# Side-chain changes in a minibinder against a hydrogenase maturation protease

The target was a hydrogenase maturation protease from Eubacteriales, possibly represented by a single domain. Its binding site consisted mostly of loops, which presented aromatic and aliphatic side chains beside a short acidic stretch.

Target sequence: MNVKIIAIGNPIMMDDGVGISVVKELEEWLIKKEIEIIIGETDMDYCMDYIVDGDFIIIIDATNLGYEPCHVTTCPIRELDDDYRSGYSQHEMSILKGLTLYRKKVEGYFIGIEINTIKYGFELSDILQRGFMCICDNVKEEINKILRGSINA

Starting sequence of the 67-residue minibinder: RPPDDVKMFLVKNINSGLVATVYAYEYGEEVEYEIVPDDPDQEIEEDEERELLAYLDEYFERKRREQ

Backbone model:
């Protein structure tokens, strides 16, 4: 099984870049697991160049679902319905539209990290900075759960 | 003259309501920008355009320092 991590987010919009920050922090751990890393930022066409039919993808992005900041959400990609738009970032809608437009037949999961602040800026909000290592630990645990479940599929 | 690279940014600013694609054309250390709003009738306030472009300039400056 070829597993690919796709980190998306806007690095000039504070917490909107959290998925990228997490994946960069976990880079050595992911490489040791032989997981391919795609830092797509907000360039969906770039991401599509690296996705082929039959890939198993894990999309990591920011969410605004109404949970506490730093909360980590995991769900299968097939459950990200086009009609269910509230709370997920515009990046999620763009990546889903890209997969459909390019007719990519993939399976995988979305991992969302709850934001605190979205505005122009390069740094995570103070809340996300203080919780950053906890976010990383939770994302690692979610990735491990996903990989363990997918081995038996 | 062809750019050395083209980078794309999908911008959504909840405060202003801007939803746009920004193309950044790299020519050595210089970058030229093209802002394409998702709504072709949307006009971008000059103050927001200036702020957005200032953050993009800083992004590319940081990228160069990391090299």
């Amino acid at each position: 099984m070829n597993v690919k991590i796709i980190a998306i987010g806007n690095p000039i919009m504070m917490d909107d870049g959290v998925g990228i920050s997490v994946v960069k922090e976990l880079e050595e751990w992911l490489i040791k697991k032989e997981i391919e890393i795609i830092i797509g930022e907000t360039d969906m066409d770039y991401c599509m160049d690296y996705i082929v039919d039959g890939d198993f993808i894990i999309i990591i992005d920011a969410t605004n679902l109404g949970y506490e900041p730093c909360h980590v959400t995991t769900c299968p990609i097939r459950e990200l319905d086009d009609d269910y738009r509230s709370g997920y970032s515009q990046h999620e809608m763009s990546i889903l539209k890209g997969l459909t437009l390019y007719r990519k037949k993939v399976e995988g999961y979305f991992i969302g990290i709850e934001i605190n602040t979205i505005k122009y800026g390069f740094e995570l909000s103070d809340i996300l900075q203080r919780g950053f290592m906890c976010i990383c630990d939770n994302v690692k645990e979610e990735i491990n759960k996903i990989l363990r479940g997918s081995i038996n599929a | 003259r062809p750019p050395d690279d083209v980078k794309m940014f999908l911008v959504k600013n909840i405060n202003s309501g801007l939803v746009a694609t920004v193309y950044a054309y790299e020519y050595g250390e210089e970058v030229e920008y093209e802002i394409v709003p998702d709504d072709p009738d949307q006009e971008i306030e000059e103050d927001e355009e200036r702020e957005l472009l200032a953050y993009l300039d800083e992004y590319f400056e940081r990228k160069r320092r990391e090299q």

All structures and effects on binding described here were computed rather than measured.

In the starting model, the binder's first strand ran along target Asn10 and Glu41 to Asp43, while its helix lay against target Pro11, Ile12 and Tyr120 to Phe122. Each trial changed the current lead, meaning the best design up to that point, and was compared with it.

## Trial 1: Leu52Phe

Leu52, in the binder's helix, rested against target Tyr120. For Leu52Phe, predicted binding to the target was far lower. The variant could not be placed reliably on the target, so its contacts were unknown. A rigid ring may have been too bulky for the space that leucine filled.

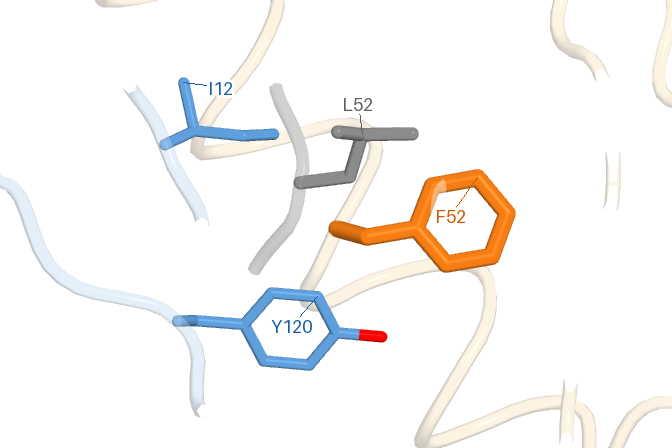
Binder Leu52Phe near target Ile12 and Tyr120, with the old side chain in gray, the new one in orange and target residues in blue. Throughout, dashed lines are the polar contacts of just the one model drawn; some don't hold up in repeat predictions, and the text doesn't count them.

## Trial 2: Phe9Trp/Glu58Asp

Binder Phe9, in the first strand, grazed target Asn10 and Thr42, while Glu58 in the helix lay against target Phe122. Carrying Phe9Trp/Glu58Asp, the binder was predicted to be much weaker than the current lead. No dependable complex emerged. The larger ring might have disturbed the strand, or the shorter acid might have fallen short of Phe122, but neither change was tested alone.

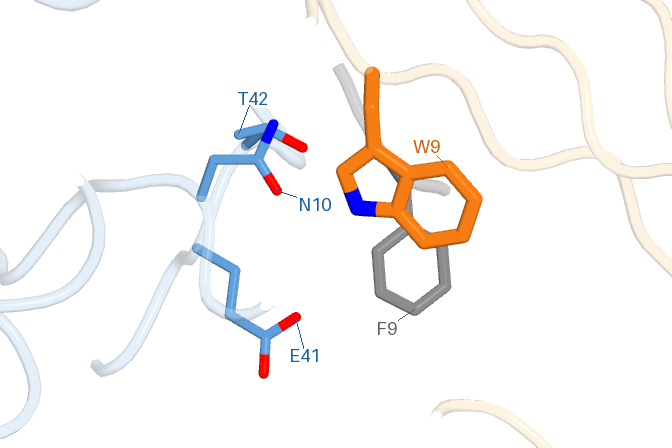
Binder Phe9Trp with target Asn10, Glu41 and Thr42.

## Trial 3: Asn13Trp

Binder Asn13, at the end of the first strand, contacted target Met13. Introducing Asn13Trp gave far looser predicted binding, and the binder's position became uncertain. A site that accommodated a small polar amide plausibly had no room for an indole.

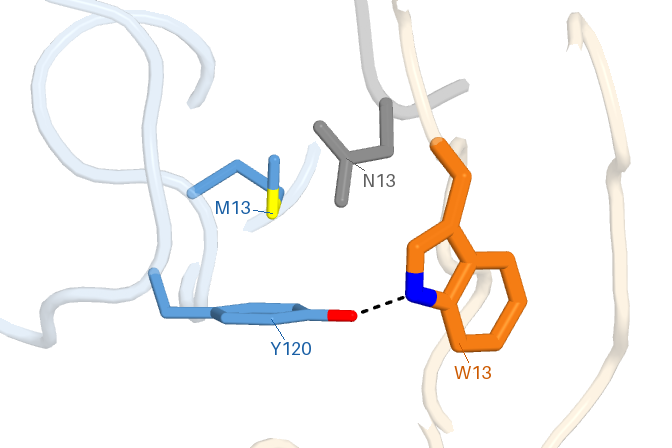
Binder Asn13Trp with target Met13 and Tyr120.

## Trial 4: Met8His

Met8, in the binder's first strand, lay against target Asp43. With Met8His, the modelled complex seemed about as tightly bound as before, and the change was not kept. Histidine preserved the Asp43 contact and made a backbone hydrogen bond to target Thr42. This tolerance suggested that the position did not specifically require methionine.

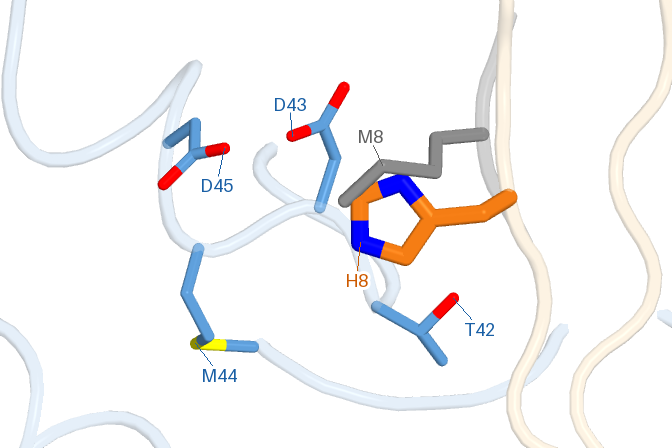
Binder Met8His with target Thr42, Asp43, Met44 and Asp45.

## Trial 5: Glu51His

Glu51, in the binder's helix, leaned on target Tyr120. Against the current lead, the predicted outcome for Glu51His was a large loss. No trustworthy bound arrangement was found. Glutamate's flexible stem or negative charge may have suited this location in a way that an imidazole ring could not.

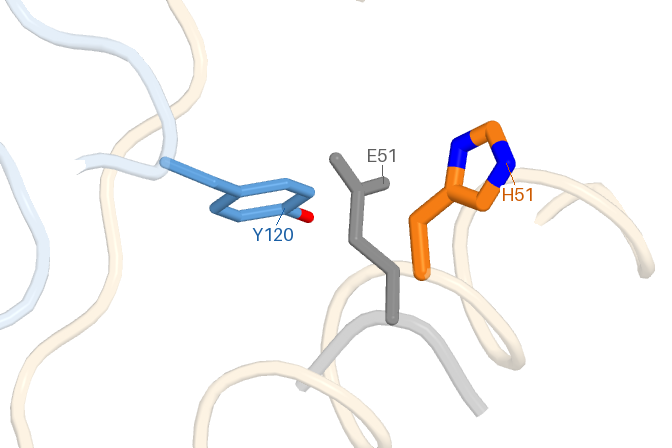
Binder Glu51His with target Tyr120.

## Trial 6: Met8Glu/Tyr55Glu

Binder Met8 touched target Asp43, while Tyr55 in the helix spanned target Ile12, Tyr120, Gly121 and Phe122. As for Met8Glu/Tyr55Glu, the variant was predicted to bind far more loosely, with no reliable placement. One change put an acid beside an acid, and the other replaced a ring with a charge on a largely nonpolar surface. Either could have been responsible.

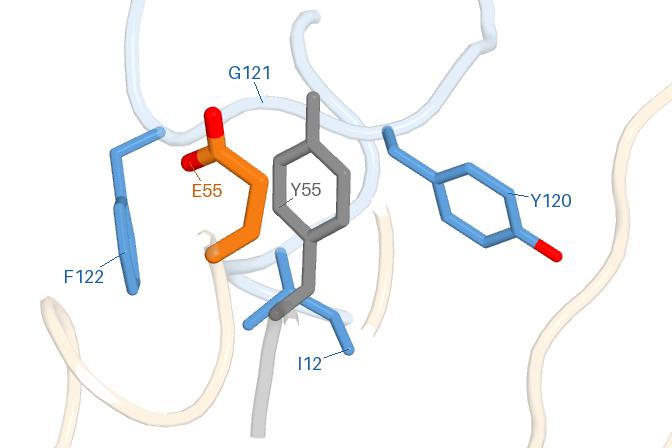
Binder Tyr55Glu with target Ile12, Tyr120, Gly121 and Phe122.

## Trial 7: Leu52Phe/Tyr55Lys

Binder Leu52 and Tyr55 both met target Tyr120, and Tyr55 also covered target Ile12, Gly121 and Phe122. For Leu52Phe/Tyr55Lys, computed binding was far lower, and the geometry of the complex was unresolved. Lysine seemed a poor substitute for an aromatic face, but Leu52Phe alone had already caused a large loss, so its separate cost could not be judged.

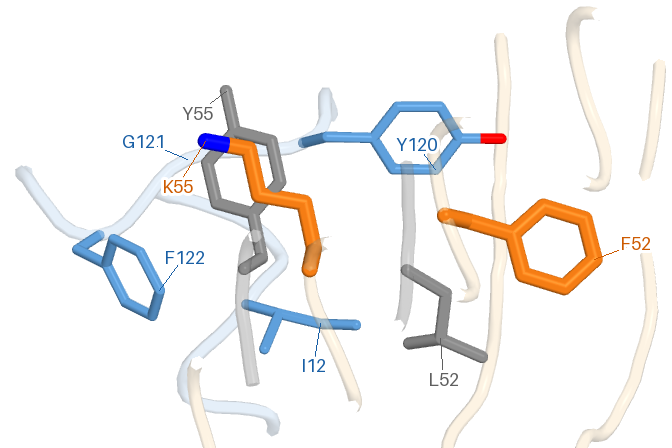
Binder Leu52Phe/Tyr55Lys with target Ile12, Tyr120, Gly121 and Phe122.

## Trial 8: Val11Ile

Val11, in the binder's first strand, made only glancing contact with target Asn10 and Tyr120. Carrying Val11Ile, the binder was predicted to be much stronger, and it replaced the starting design as the current lead.

Isoleucine kept those light contacts and also brushed target Ile12. Nearby, binder Asn15 gained a hydrogen bond to the backbone of target Ile118. Isoleucine adds one carbon while retaining the β-branching that suits a strand, so it may have filled a small gap and settled the following loop.

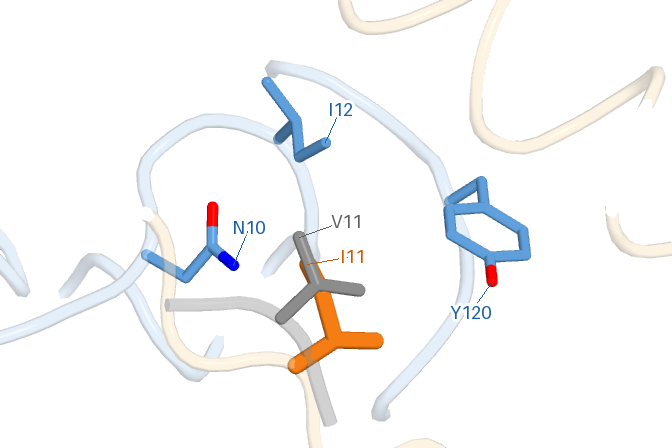
Binder Val11Ile with target Asn10, Ile12 and Tyr120.

## Trial 9: Glu51Arg

This change reversed the charge of binder Glu51, which rested on target Tyr120. Introducing Glu51Arg led to looser predicted binding. Arginine only skimmed Tyr120, binder Asn13 lost its contact with target Met13, and binder Asn15 lost its bond to target Ile118. Together with the histidine result, this suggested that glutamate's shape or charge helped to seat the helix.

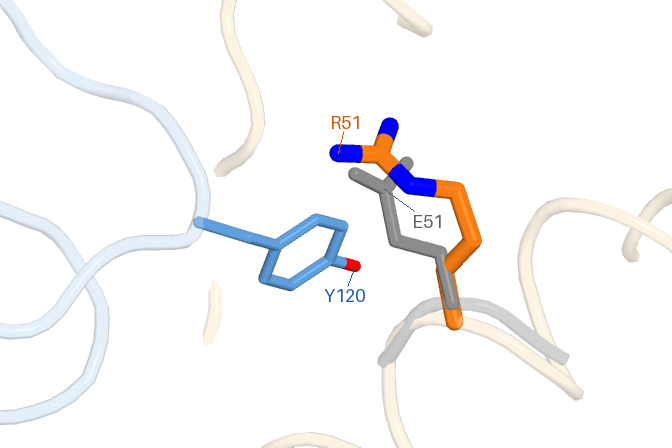
Binder Glu51Arg with target Tyr120.

## Trial 10: Glu26Gln

Glu26, in the binder's second strand, had no persistent contact with the target. With Glu26Gln, the modelled complex seemed more tightly bound, and the change joined Val11Ile in the current lead.

Glutamine made no lasting contact either. Elsewhere, binder Lys63 gained a salt bridge with target Glu41, while a backbone hydrogen bond from binder Met8 to target Thr42 disappeared. Removing a negative charge may have eased the approach to an acidic site, although no direct contact explained the gain.

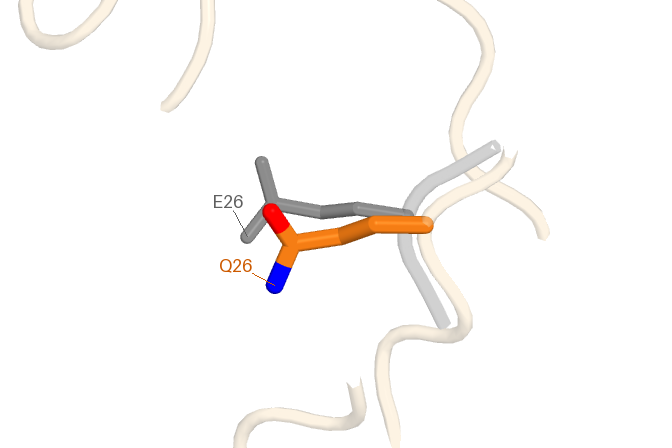
Binder Glu26Gln, with no target residue near enough to be drawn.

## Trial 11: Asn15Tyr/Arg62Gln

Binder Asn15, in a loop, was hydrogen-bonded to the backbone of target Ile118, and Arg62 in the helix lay against target Phe122. The predicted outcome for Asn15Tyr/Arg62Gln, relative to the current lead, was a large loss.

Tyrosine rested against target Ile118 and Lys119 without the hydrogen bond, and glutamine scarcely reached Phe122. Binder Ile14 also lost its packing against Ile118, although binder Met8 regained its backbone bond to target Thr42. The damage could have arisen in the loop, the helix or both.

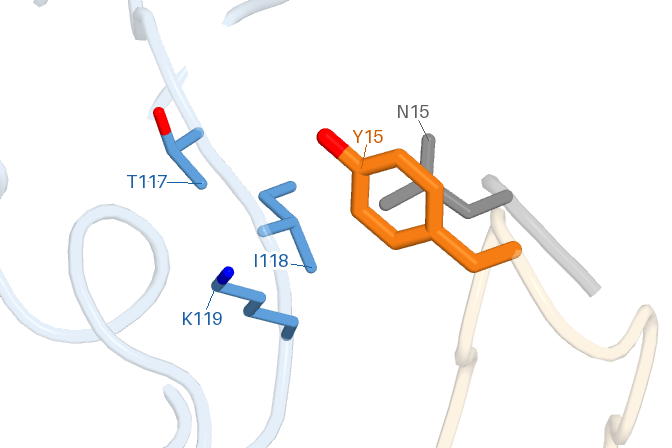
Binder Asn15Tyr with target Thr117, Ile118 and Lys119.

## Trial 12: Glu48Asp

Glu48, in the binder's helix, both lay against target Tyr120 and hydrogen-bonded to it. In the case of Glu48Asp, the variant was predicted to bind far more loosely.

Aspartate retained the hydrogen bond but not the packing. Binder Asn15 lost its bond to target Ile118, and binder Tyr55 drew away from target Ile12. Contacts gained by binder Met8, Ile11 and Asn13 did not compensate. Because the charge was unchanged, side-chain length was the likely cause: keeping the bond with a shorter reach may have shifted the helix.

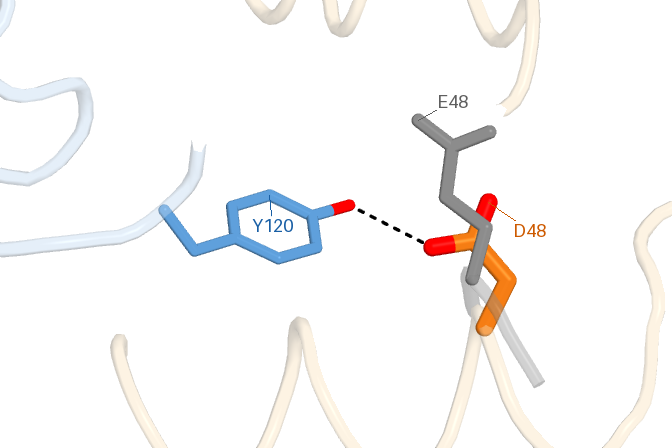
Binder Glu48Asp with target Tyr120.

## Trial 13: Lys12Phe/Ile14Pro

Binder Lys12, in the first strand, lightly touched target Gly87, Ser89, Gln90 and Ile118, while Ile14 in the adjoining loop rested on target Ile118. For Lys12Phe/Ile14Pro, predicted binding was higher, and both changes entered the current lead.

Phenylalanine brushed target Met13, Gln90 and Ile118, and proline preserved the packing against Ile118. The ring may have suited these partly nonpolar surroundings better than a charge, or proline may have stiffened the loop. Their contributions were not separated.

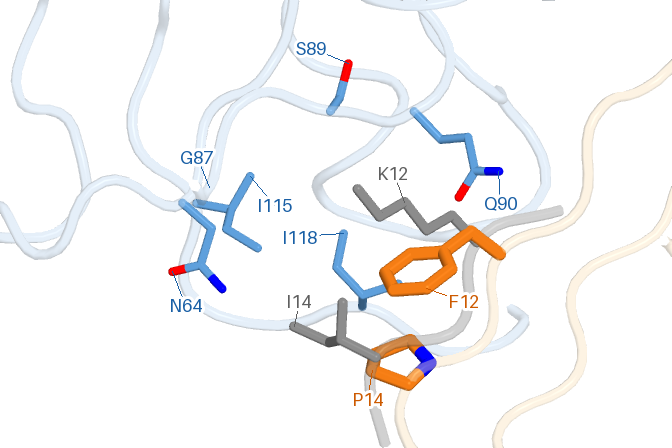
Binder Lys12Phe/Ile14Pro with target Asn64, Gly87, Ser89, Gln90, Ile115 and Ile118.

## Trial 14: Pro14Met

Pro14, in the binder's loop, sat against target Ile118. Carrying Pro14Met, the binder was predicted to be weaker than the current lead.

Methionine contacted target Ile115, Thr117 and Ile118 and formed a main-chain hydrogen bond with Ile118. Binder Ile11 and Asn15 also gained packing against target Met13 and Lys119, respectively. However, binder Met8 lost both its backbone bond and its packing with target Asp43, and Asn15 lost its bond to Ile118. A closer local fit apparently came at the expense of the strand's overall alignment.

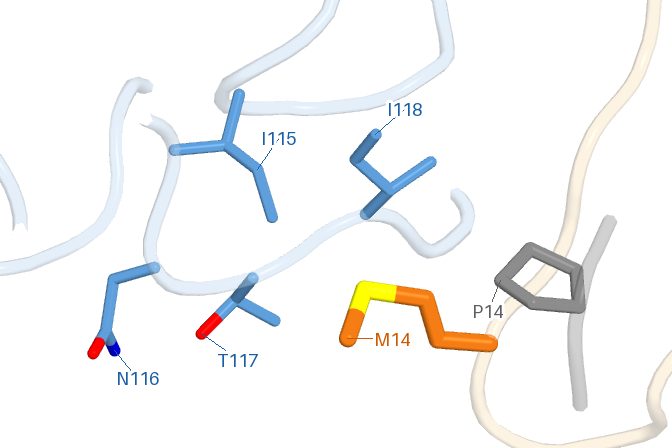
Binder Pro14Met with target Ile115, Asn116, Thr117 and Ile118.

## Trial 15: Asn13Phe

Binder Asn13 still met target Met13 at the end of the first strand. Introducing Asn13Phe produced looser predicted binding.

Phenylalanine left Met13 and only grazed target Tyr120. Binder Leu10 shifted its packing from target Thr42 to Gln90, binder Pro14 moved from target Ile118 to Tyr120, and binder Asn15 lost its bond to Ile118. As with tryptophan, an aromatic ring seemed too large to fit without displacing its neighbors.

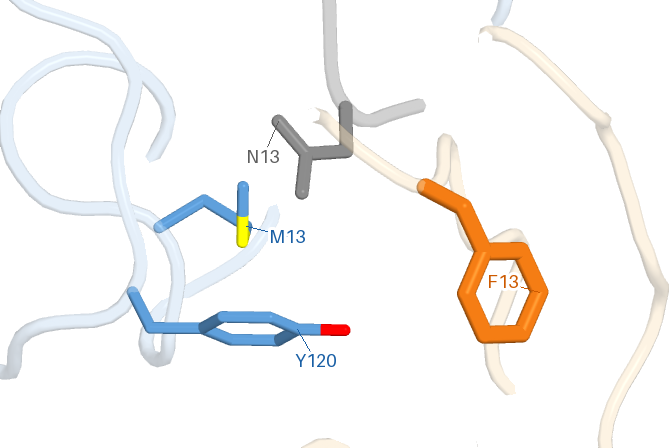
Binder Asn13Phe with target Met13 and Tyr120.

## Trial 16: Tyr59Phe

Tyr59, in the binder's helix, contacted target Pro11, Ile12, Glu41 and Phe122 and hydrogen-bonded to Glu41. As for Tyr59Phe, the variant was predicted to bind more loosely. The ring kept all its packing partners, and a like-charge approach between binder Lys63 and target Lys24 disappeared. The missing hydroxyl and its bond to Glu41 were therefore the likeliest cause.

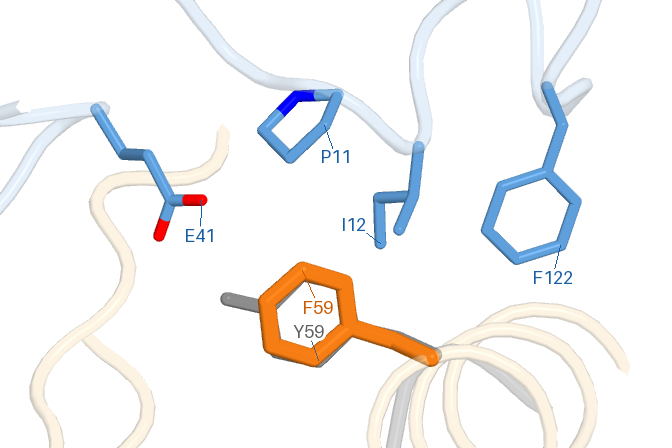
Binder Tyr59Phe with target Pro11, Ile12, Glu41 and Phe122.

## The resulting design: Val11Ile/Lys12Phe/Ile14Pro/Glu26Gln

The best design overall was the lead from trial 13. It was predicted to bind far better than the starting design, and its interface was modelled with confidence.

Final sequence: RPPDDVKMFLIFNPNSGLVATVYAYQYGEEVEYEIVPDDPDQEIEEDEERELLAYLDEYFERKRREQ

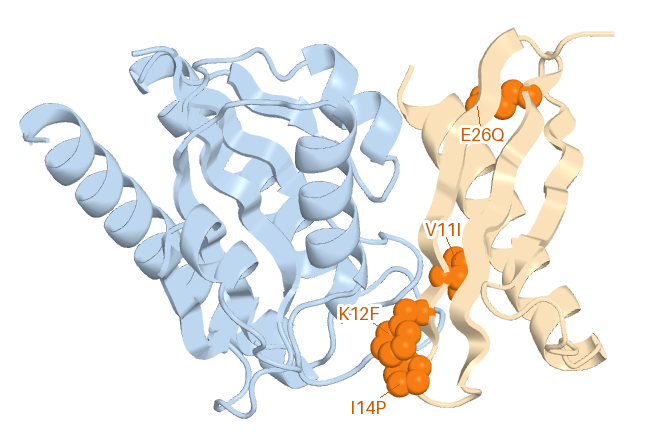
The whole final complex, with the target in pale blue, the binder in pale orange and the side chains that differ from the start as orange spheres.

## What the predictions favored

The predictions favored a binder helix that covered target Ile12, Tyr120 and Phe122. Binder Glu48, Glu51 and Leu52 gathered around Tyr120, binder Leu56 met Ile12, and binder Glu58 and Arg62 flanked Phe122, with Tyr55 spanning the patch. Glutamate was preferred at positions 48 and 51, and leucine at 52. Position 59 did best with tyrosine, whose hydroxyl engaged target Glu41 alongside salt bridges from binder Lys7 and Lys63.

Along the binder's strand, Met8 and Leu10 supplied backbone hydrogen bonds, and position 8 also tolerated histidine. The favored arrangement had isoleucine at 11, a compact asparagine at 13, phenylalanine at 12 paired with proline at 14, and Asn15 bonded to the backbone of target Ile118. Away from the interface, neutral glutamine was preferred to glutamate at 26.

The predictions argued against aromatic rings at binder positions 13 and 52, histidine or arginine at 51, a shortened acid at 48, methionine at 14 and removal of the hydroxyl at 59. Charged residues at 55 and the substitutions Met8Glu, Phe9Trp, Asn15Tyr, Glu58Asp and Arg62Gln also warranted caution, although each was tested only as part of a pair.